Nanobody variants against hypoxia-inducible factor-proline dioxygenase

The target was hypoxia-inducible factor-proline dioxygenase, an oxygen-sensing enzyme that marks hypoxia-inducible factor for degradation. The sequence used came from an amniote and may cover a single domain.

Target sequence: MVACYPGNGTGYVRHVDNPNGDGRCVTCIYYLNKDWDAKVSGGILRIFPEGKAQFADIEPKFDRLLFFWSDRRNPHEVQPAYATRYAITVWYFDADERAKAKEKYLTGEKGVRVELNKPNLVNKDV

Starting nanobody sequence: ELQLVESGGGLVQAGGSLTVSCAASGRIDNIFLMGWSRQAPGKERELVAGIIFFGATIYADSVKGRFTISRDNAKNTLYLQMNSLKPEDTAMYYCAAIKLTPTLIILVNNMDYWGQGTQVTVSG

Predicted structure:
Amino acid sequence: MVACYPGNGTGYVRHVDNPNGDGRCVTCIYYLNKDWDAKVSGGILRIFPEGKAQFADIEPKFDRLLFFWSDRRNPHEVQPAYATRYAITVWYFDADERAKAKEKYLTGEKGVRVELNKPNLVNKDV
Amino acid sequence: ELQLVESGGGLVQAGGSLTVSCAASGRIDNIFLMGWSRQAPGKERELVAGIIFFGATIYADSVKGRFTISRDNAKNTLYLQMNSLKPEDTAMYYCAAIKLTPTLIILVNNMDYWGQGTQVTVSG
Repeated sequence: MVACYPGNGTGYVRHVDNPNGDGRCVTCIYYLNKDWDAKVSGGILRIFPEGKAQFADIEPKFDRLLFFWSDRRNPHEVQPAYATRYAITVWYFDADERAKAKEKYLTGEKGVRVELNKPNLVNKDV
Repeated sequence: ELQLVESGGGLVQAGGSLTVSCAASGRIDNIFLMGWSRQAPGKERELVAGIIFFGATIYADSVKGRFTISRDNAKNTLYLQMNSLKPEDTAMYYCAAIKLTPTLIILVNNMDYWGQGTQVTVSG
């Protein structure tokens, strides 16, 4: 599924995708926004890699494929966006961590269980 | 340091098949992704296929269903099986890799290591 994010000046506060061992290992994002100019439309993904003083800014440009660790190594935020922003997000799971997460939480469902060999649409909020 | 050496390129008829290989040597235990990029005359390099260290594969839409990436861990060799080849698949094919780091942030067109390339020419 292509996710569509309204460009009404909202962003996403700094967060970690998998802070607590839910099994997500790698976050993959594929951006679909042709002719995106972040100076006008905002929507920059800012990543604060653990152990570094600097952050990385990624514009949500068309045909940009991004991978990062889903755990506490990569806190990130989305800066306010002023145009509609399209992205596909896929999570790759560590099988052992995912199995432990299911054992610990008998009914704990945290998104779609998938084995992903390629970018796929998933039902989730980025 | 990681070194990548491609082989197996050549001339093939449209509709034919070809396998290119990439022998990896040196430090291979710190690699997040190994893959194949190609550059046609007058065009930019594009990723065609990759395999992530935990086994997941990615493919460009233009080659999906026709190309298969695989890895032989015992030989440290990456393969790209190319079937149903088209004239537009004509390009220099580069083996490439992305370093595994504790704070990994990857833009896929930003590879850390490159081979010298092997030419694939598809005649129509």

The site comprised the target's strand residues V26, I47, A56, I58, R64 through W69 and Y92, with loop residues P49, K52 and N74. Numbering runs sequentially along each chain and follows no antibody scheme. All structures and binding changes here were computed predictions, not experimental observations. Each design was compared with its parent, the best design up to that point, beginning with the starting nanobody, which could not be placed reliably on the target.

The first design carried P102->D in CDR3, where the proline had no dependable contacts. Versus the parent, it was probably an equally good binder. Its placement stayed uncertain, and the mutation was not kept.

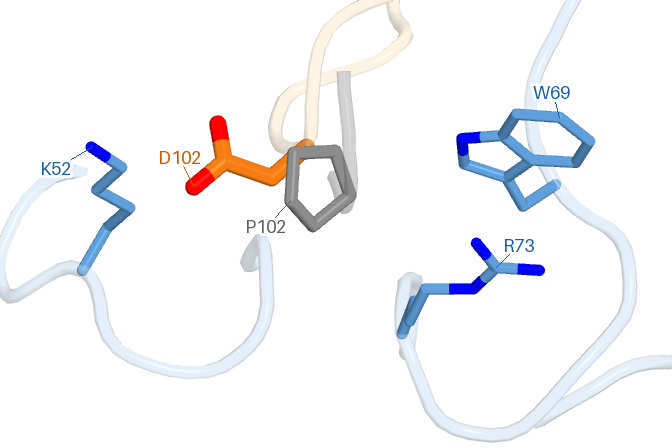
P102->D, with the old side chain in gray, the new one in orange, and target residues K52, W69 and R73 in blue. Only one of the repeated predictions is pictured each time, with dashes for its possible hydrogen bonds; the text follows the consensus of the predictions, so the two can differ.

L104->I swapped a CDR3 leucine, also without assignable contacts, for its isomer. The result was a predicted hit comparable to the parent. No clear binding mode emerged, and leucine stayed.

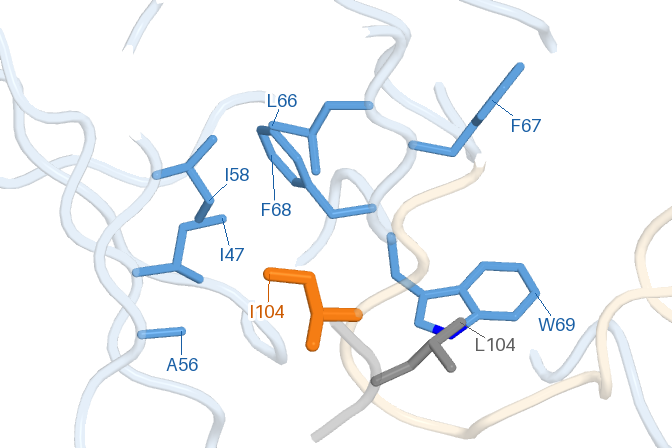
L104->I with target residues including F67, F68 and W69.

T103->I removed the hydroxyl from a CDR3 position whose partners were unknown. It likely left complex formation unaffected. The isoleucine could not be located with confidence either, and was set aside.

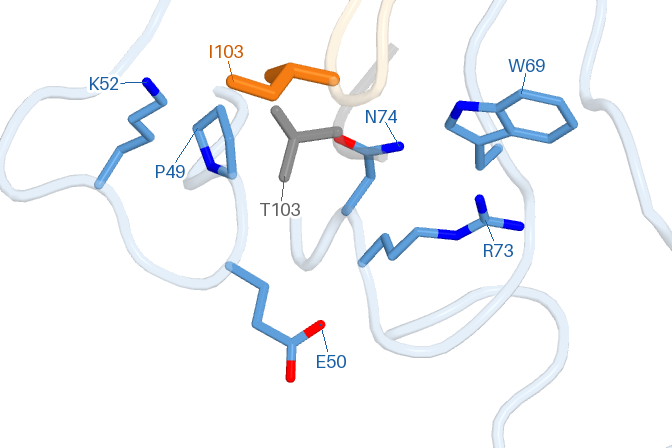
T103->I with target residues including P49, W69 and N74.

T57->H put an imidazole ring in CDR2, replacing a threonine with no established contacts. Binding was expected to be on par with the parent's. The complex remained poorly defined, and the parent stood.

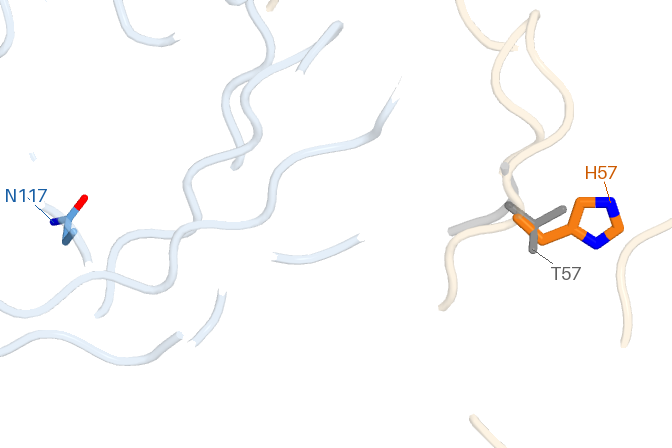
T57->H with target residue N117.

I105->T made another unplaced CDR3 residue smaller and more polar. This variant probably bound about as well as the parent. It gave no trustworthy contacts and was not carried forward.

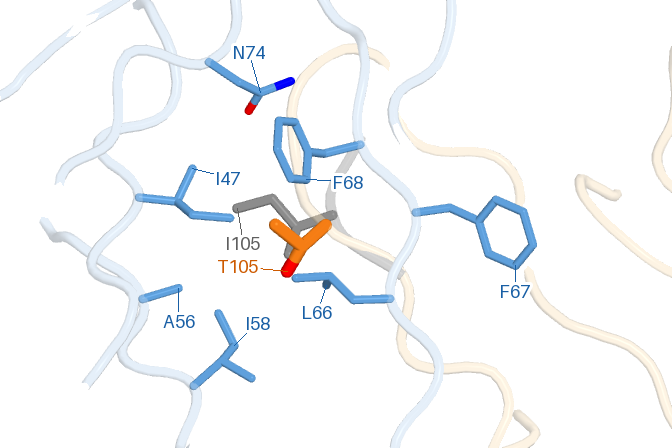
I105->T with target residues including I47, L66 and F68.

A56->V enlarged a CDR2 alanine whose surroundings on the target were unresolved. The design was modelled as a hit similar to the parent. Its orientation was still in doubt, and alanine was retained.

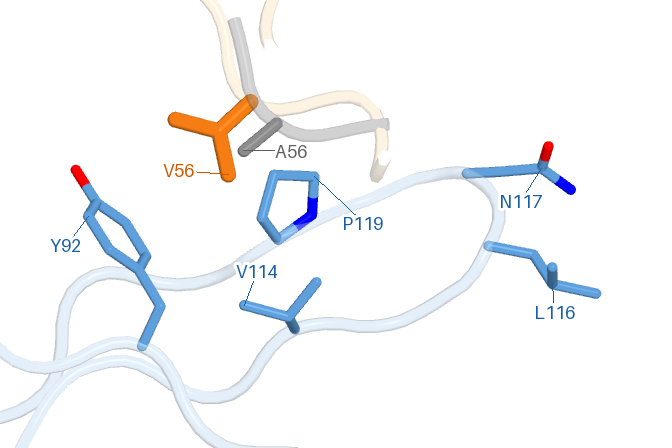
Binder mutation A56->V with target residues including Y92, V114 and L116.

L104->N introduced a polar amide in place of the CDR3 leucine, which still had no known partners. It likely disfavored complex formation and was dropped. Neither structure was reliable enough to explain why.

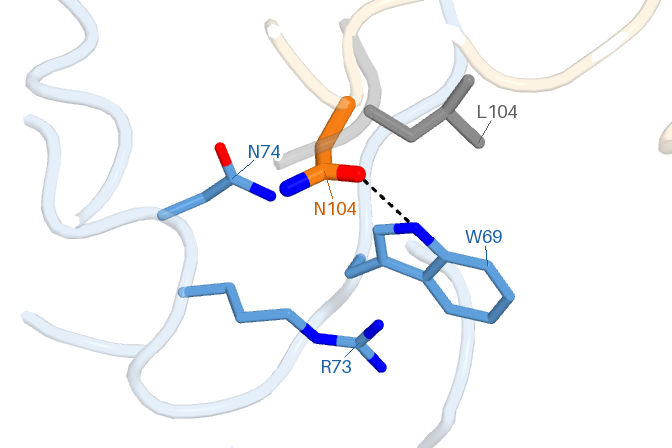
L104->N with target residues W69, R73 and N74.

N109->E replaced a CDR3 asparagine of undetermined contacts with a longer, negatively charged residue. Binding was expected to be stronger than the parent's. The nanobody now took a defined position, with E109 forming a salt bridge to target R64. That charge pair plausibly helped anchor the loop, and this design became the parent.

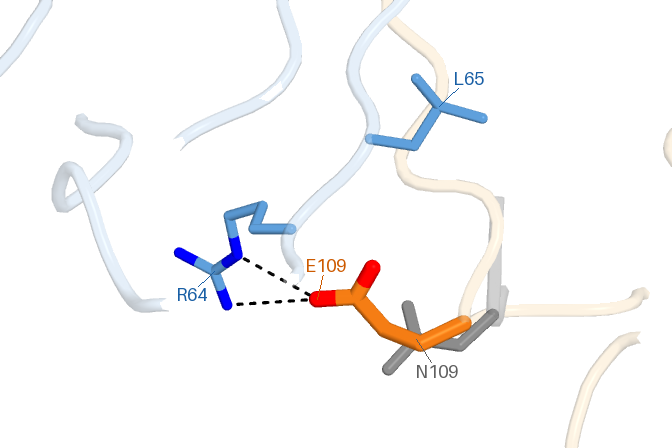
N109->E with target residues R64 and L65.

L104->G removed the leucine side chain altogether. In the new parent, L104 lay against target F68 and W69, with a backbone-to-backbone hydrogen bond to W69 and a backbone hydrogen bond to N74. Versus that parent, the variant was probably a far stronger binder. G104 only grazed target F67, F68, W69 and N74, and binder I105 lost its contact with target P49, so the contacts did not explain the gain. Glycine may have let the loop fit a tight space or adopt a backbone shape that is strained for other residues. The mutation was carried forward with N109->E.

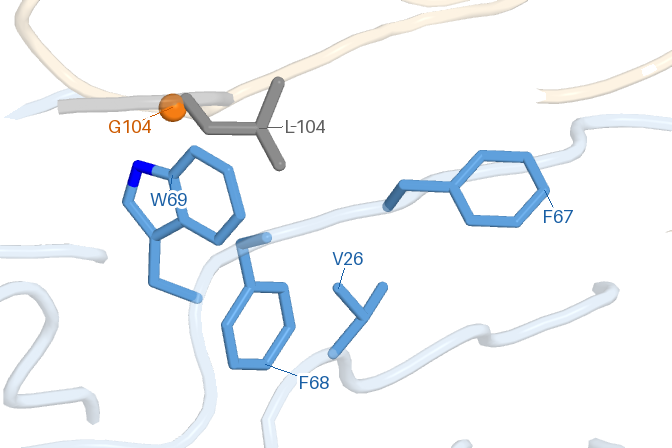
L104->G with target residues V26, F67, F68 and W69.

A56->M lengthened the CDR2 alanine, which now rested on target Y92. The result was a weaker predicted hit than the parent. M56 met target F67 instead, and binder I58 gained contact with target L65. The long side chain may have nudged CDR2 out of a better arrangement, although valine had made no apparent difference before the nanobody had a defined position. Alanine stayed.

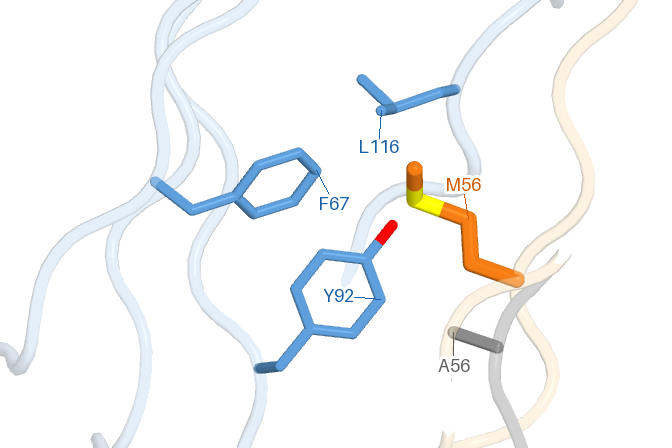
Binder mutation A56->M with target residues F67, Y92 and L116.

L107->G stripped away a CDR3 side chain that sat against target I58, R64 and L66. It likely disfavored complex formation by a wide margin. The nanobody no longer had a dependable placement, which suggested that the leucine's nonpolar packing helped hold CDR3 on the strands. The parent was kept.

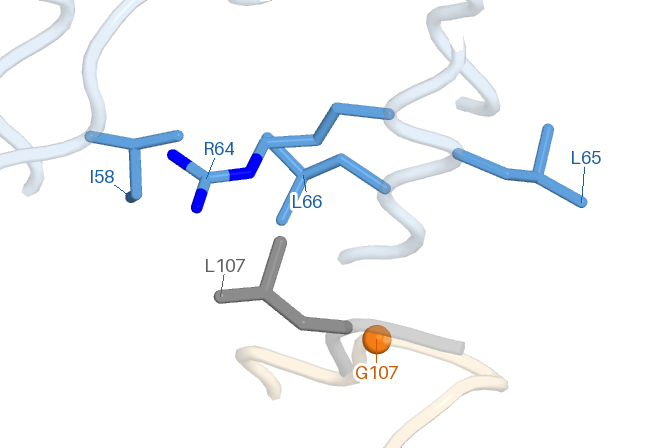
L107->G with target residues I58, R64, L65 and L66.

The next design combined A56->I and G104->P. In the parent, the alanine touched target Y92, while the glycine brushed target F67, F68, W69 and N74. Binding was expected to be far weaker than the parent's. Neither new residue had reliable contacts, and both were discarded. Proline may have restricted the CDR3 backbone, or isoleucine may have crowded CDR2, but their effects could not be separated.

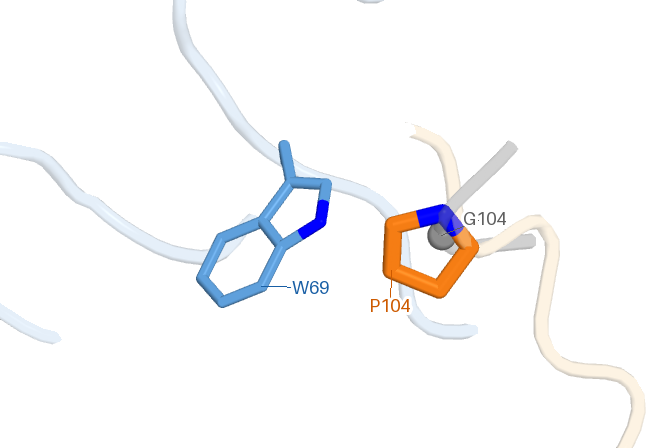
G104->P with target residue W69.

F32->V shortened a CDR1 phenylalanine that leaned on target F67. Against the parent, this was probably a much weaker binder. The binding mode became uncertain, presumably because valine lacked the reach and broad surface of the aromatic ring. F32 was retained.

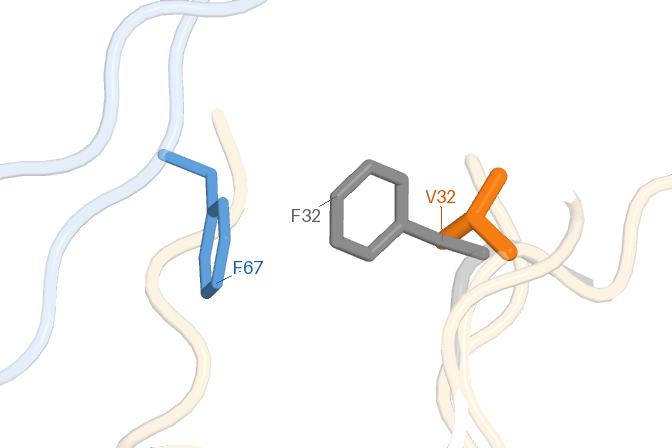
F32->V, overlaid on the parent's pose, with target residue F67.

P102->D and T103->N were then made together. The proline had no persistent target contact, while the threonine lay against target P49 and made a backbone hydrogen bond to N74. The pair gave a predicted hit comparable to the parent. N103 preserved the threonine's interactions, and D102 added a backbone hydrogen bond to target W69 without evident benefit. This stretch of the loop seemed tolerant of polar substitutions, but neither mutation was kept.

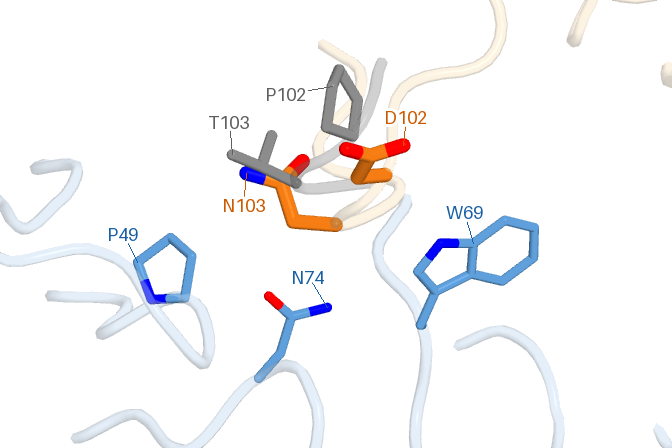
P102->D and T103->N with target residues P49, W69 and N74.

G104->E placed a charged side chain where glycine had lightly touched target F67, F68, W69 and N74. It likely disfavored complex formation severely. No clear placement survived, and glycine stayed. Together with the other variants here, this suggested that a side chain was costly at this position, perhaps especially a polar one beside the target's aromatic rings.

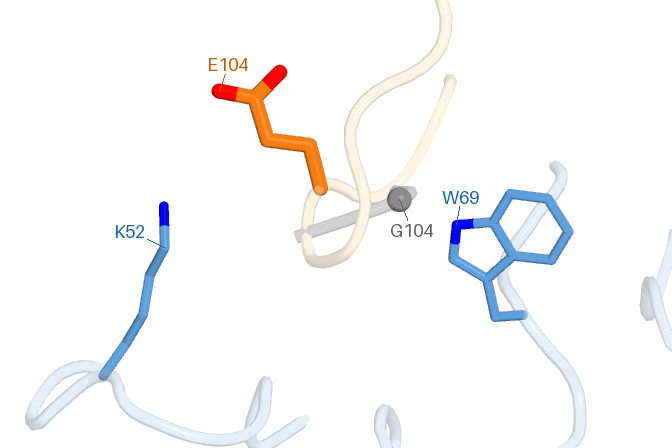
G104->E with target residues K52 and W69.

Another design paired P102->D with M111->F, changing CDR3 residues that had no consistent contact with the target. Binding was expected to be stronger than the parent's. D102 formed a salt bridge with target K52, F111 made no lasting target contact, and binder L100 lost its packing against target W69. The charge pair may have helped, or phenylalanine may have supported the loop from within the nanobody. Neither could take sole credit, since P102->D had brought no predicted gain in earlier settings and M111->F was never tried alone. Both were carried forward.

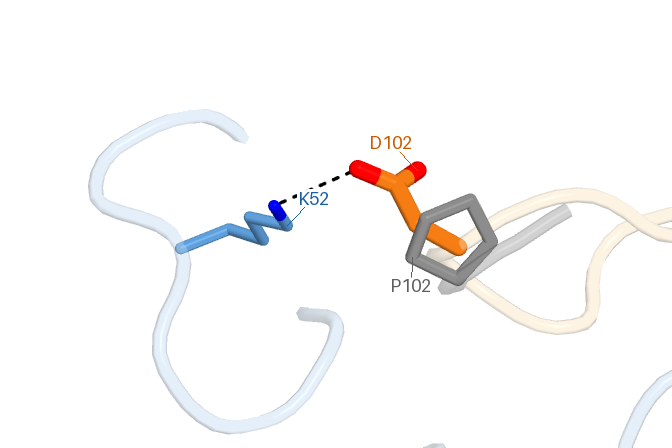
P102->D with target residue K52.

I106->L moved the branch point of a CDR3 residue whose backbone hydrogen-bonded to that of target F67. Versus the parent, the variant was probably the weaker binder. L106 kept the hydrogen bond, and binder L100 regained contact with target W69, so no lost contact accounted for the result. Beta-branched isoleucine may have better suited the extended backbone needed for strand pairing, and it was retained.

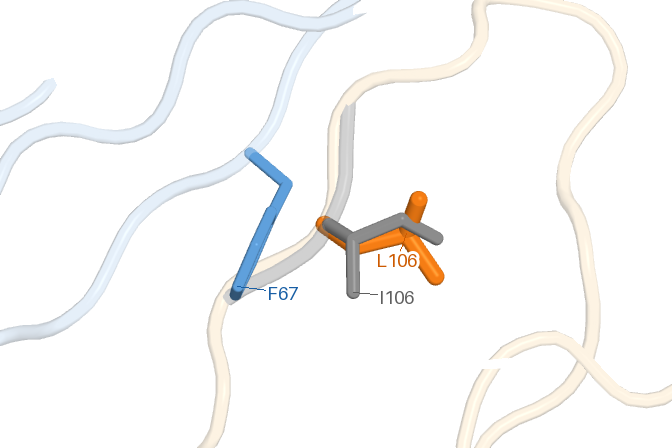
I106->L with target residue F67.

The best design overall carried P102->D, L104->G, N109->E and M111->F. It was predicted to bind far better than the starting nanobody, with moderate confidence in the modelled interface.

Final sequence: ELQLVESGGGLVQAGGSLTVSCAASGRIDNIFLMGWSRQAPGKERELVAGIIFFGATIYADSVKGRFTISRDNAKNTLYLQMNSLKPEDTAMYYCAAIKLTDTGIILVENFDYWGQGTQVTVSG

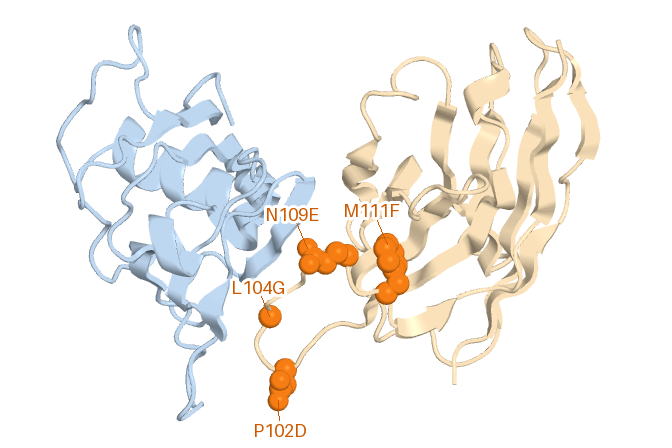
The whole final complex, with the target in pale blue, the binder in pale orange and the side chains that differ from the start as orange spheres.

The predictions favored a binder that ran CDR3 alongside a target strand, with the backbones of binder I106 and V108 hydrogen-bonded to those of target F67 and L65. Nonpolar packing surrounded this pairing. In CDR3, L107 lay on target R64 and L66, I105 on target I47, and T103 on target P49. From the other loops, F32, I52 and I58 gathered around target F67, while F54 and A56 covered target Y92. Acidic residues met the site's positive charges, E109 at target R64 and, with less certain benefit, D102 at target K52 in a design that also carried F111.

On the binder, the predictions preferred an aromatic ring at 32, a small residue at 56, glycine at 104, isoleucine over leucine at 106, a substantial nonpolar side chain at 107 and glutamate at 109. They argued against trimming F32 or L107, putting a long side chain at 56, or filling position 104, particularly with a polar or acidic residue.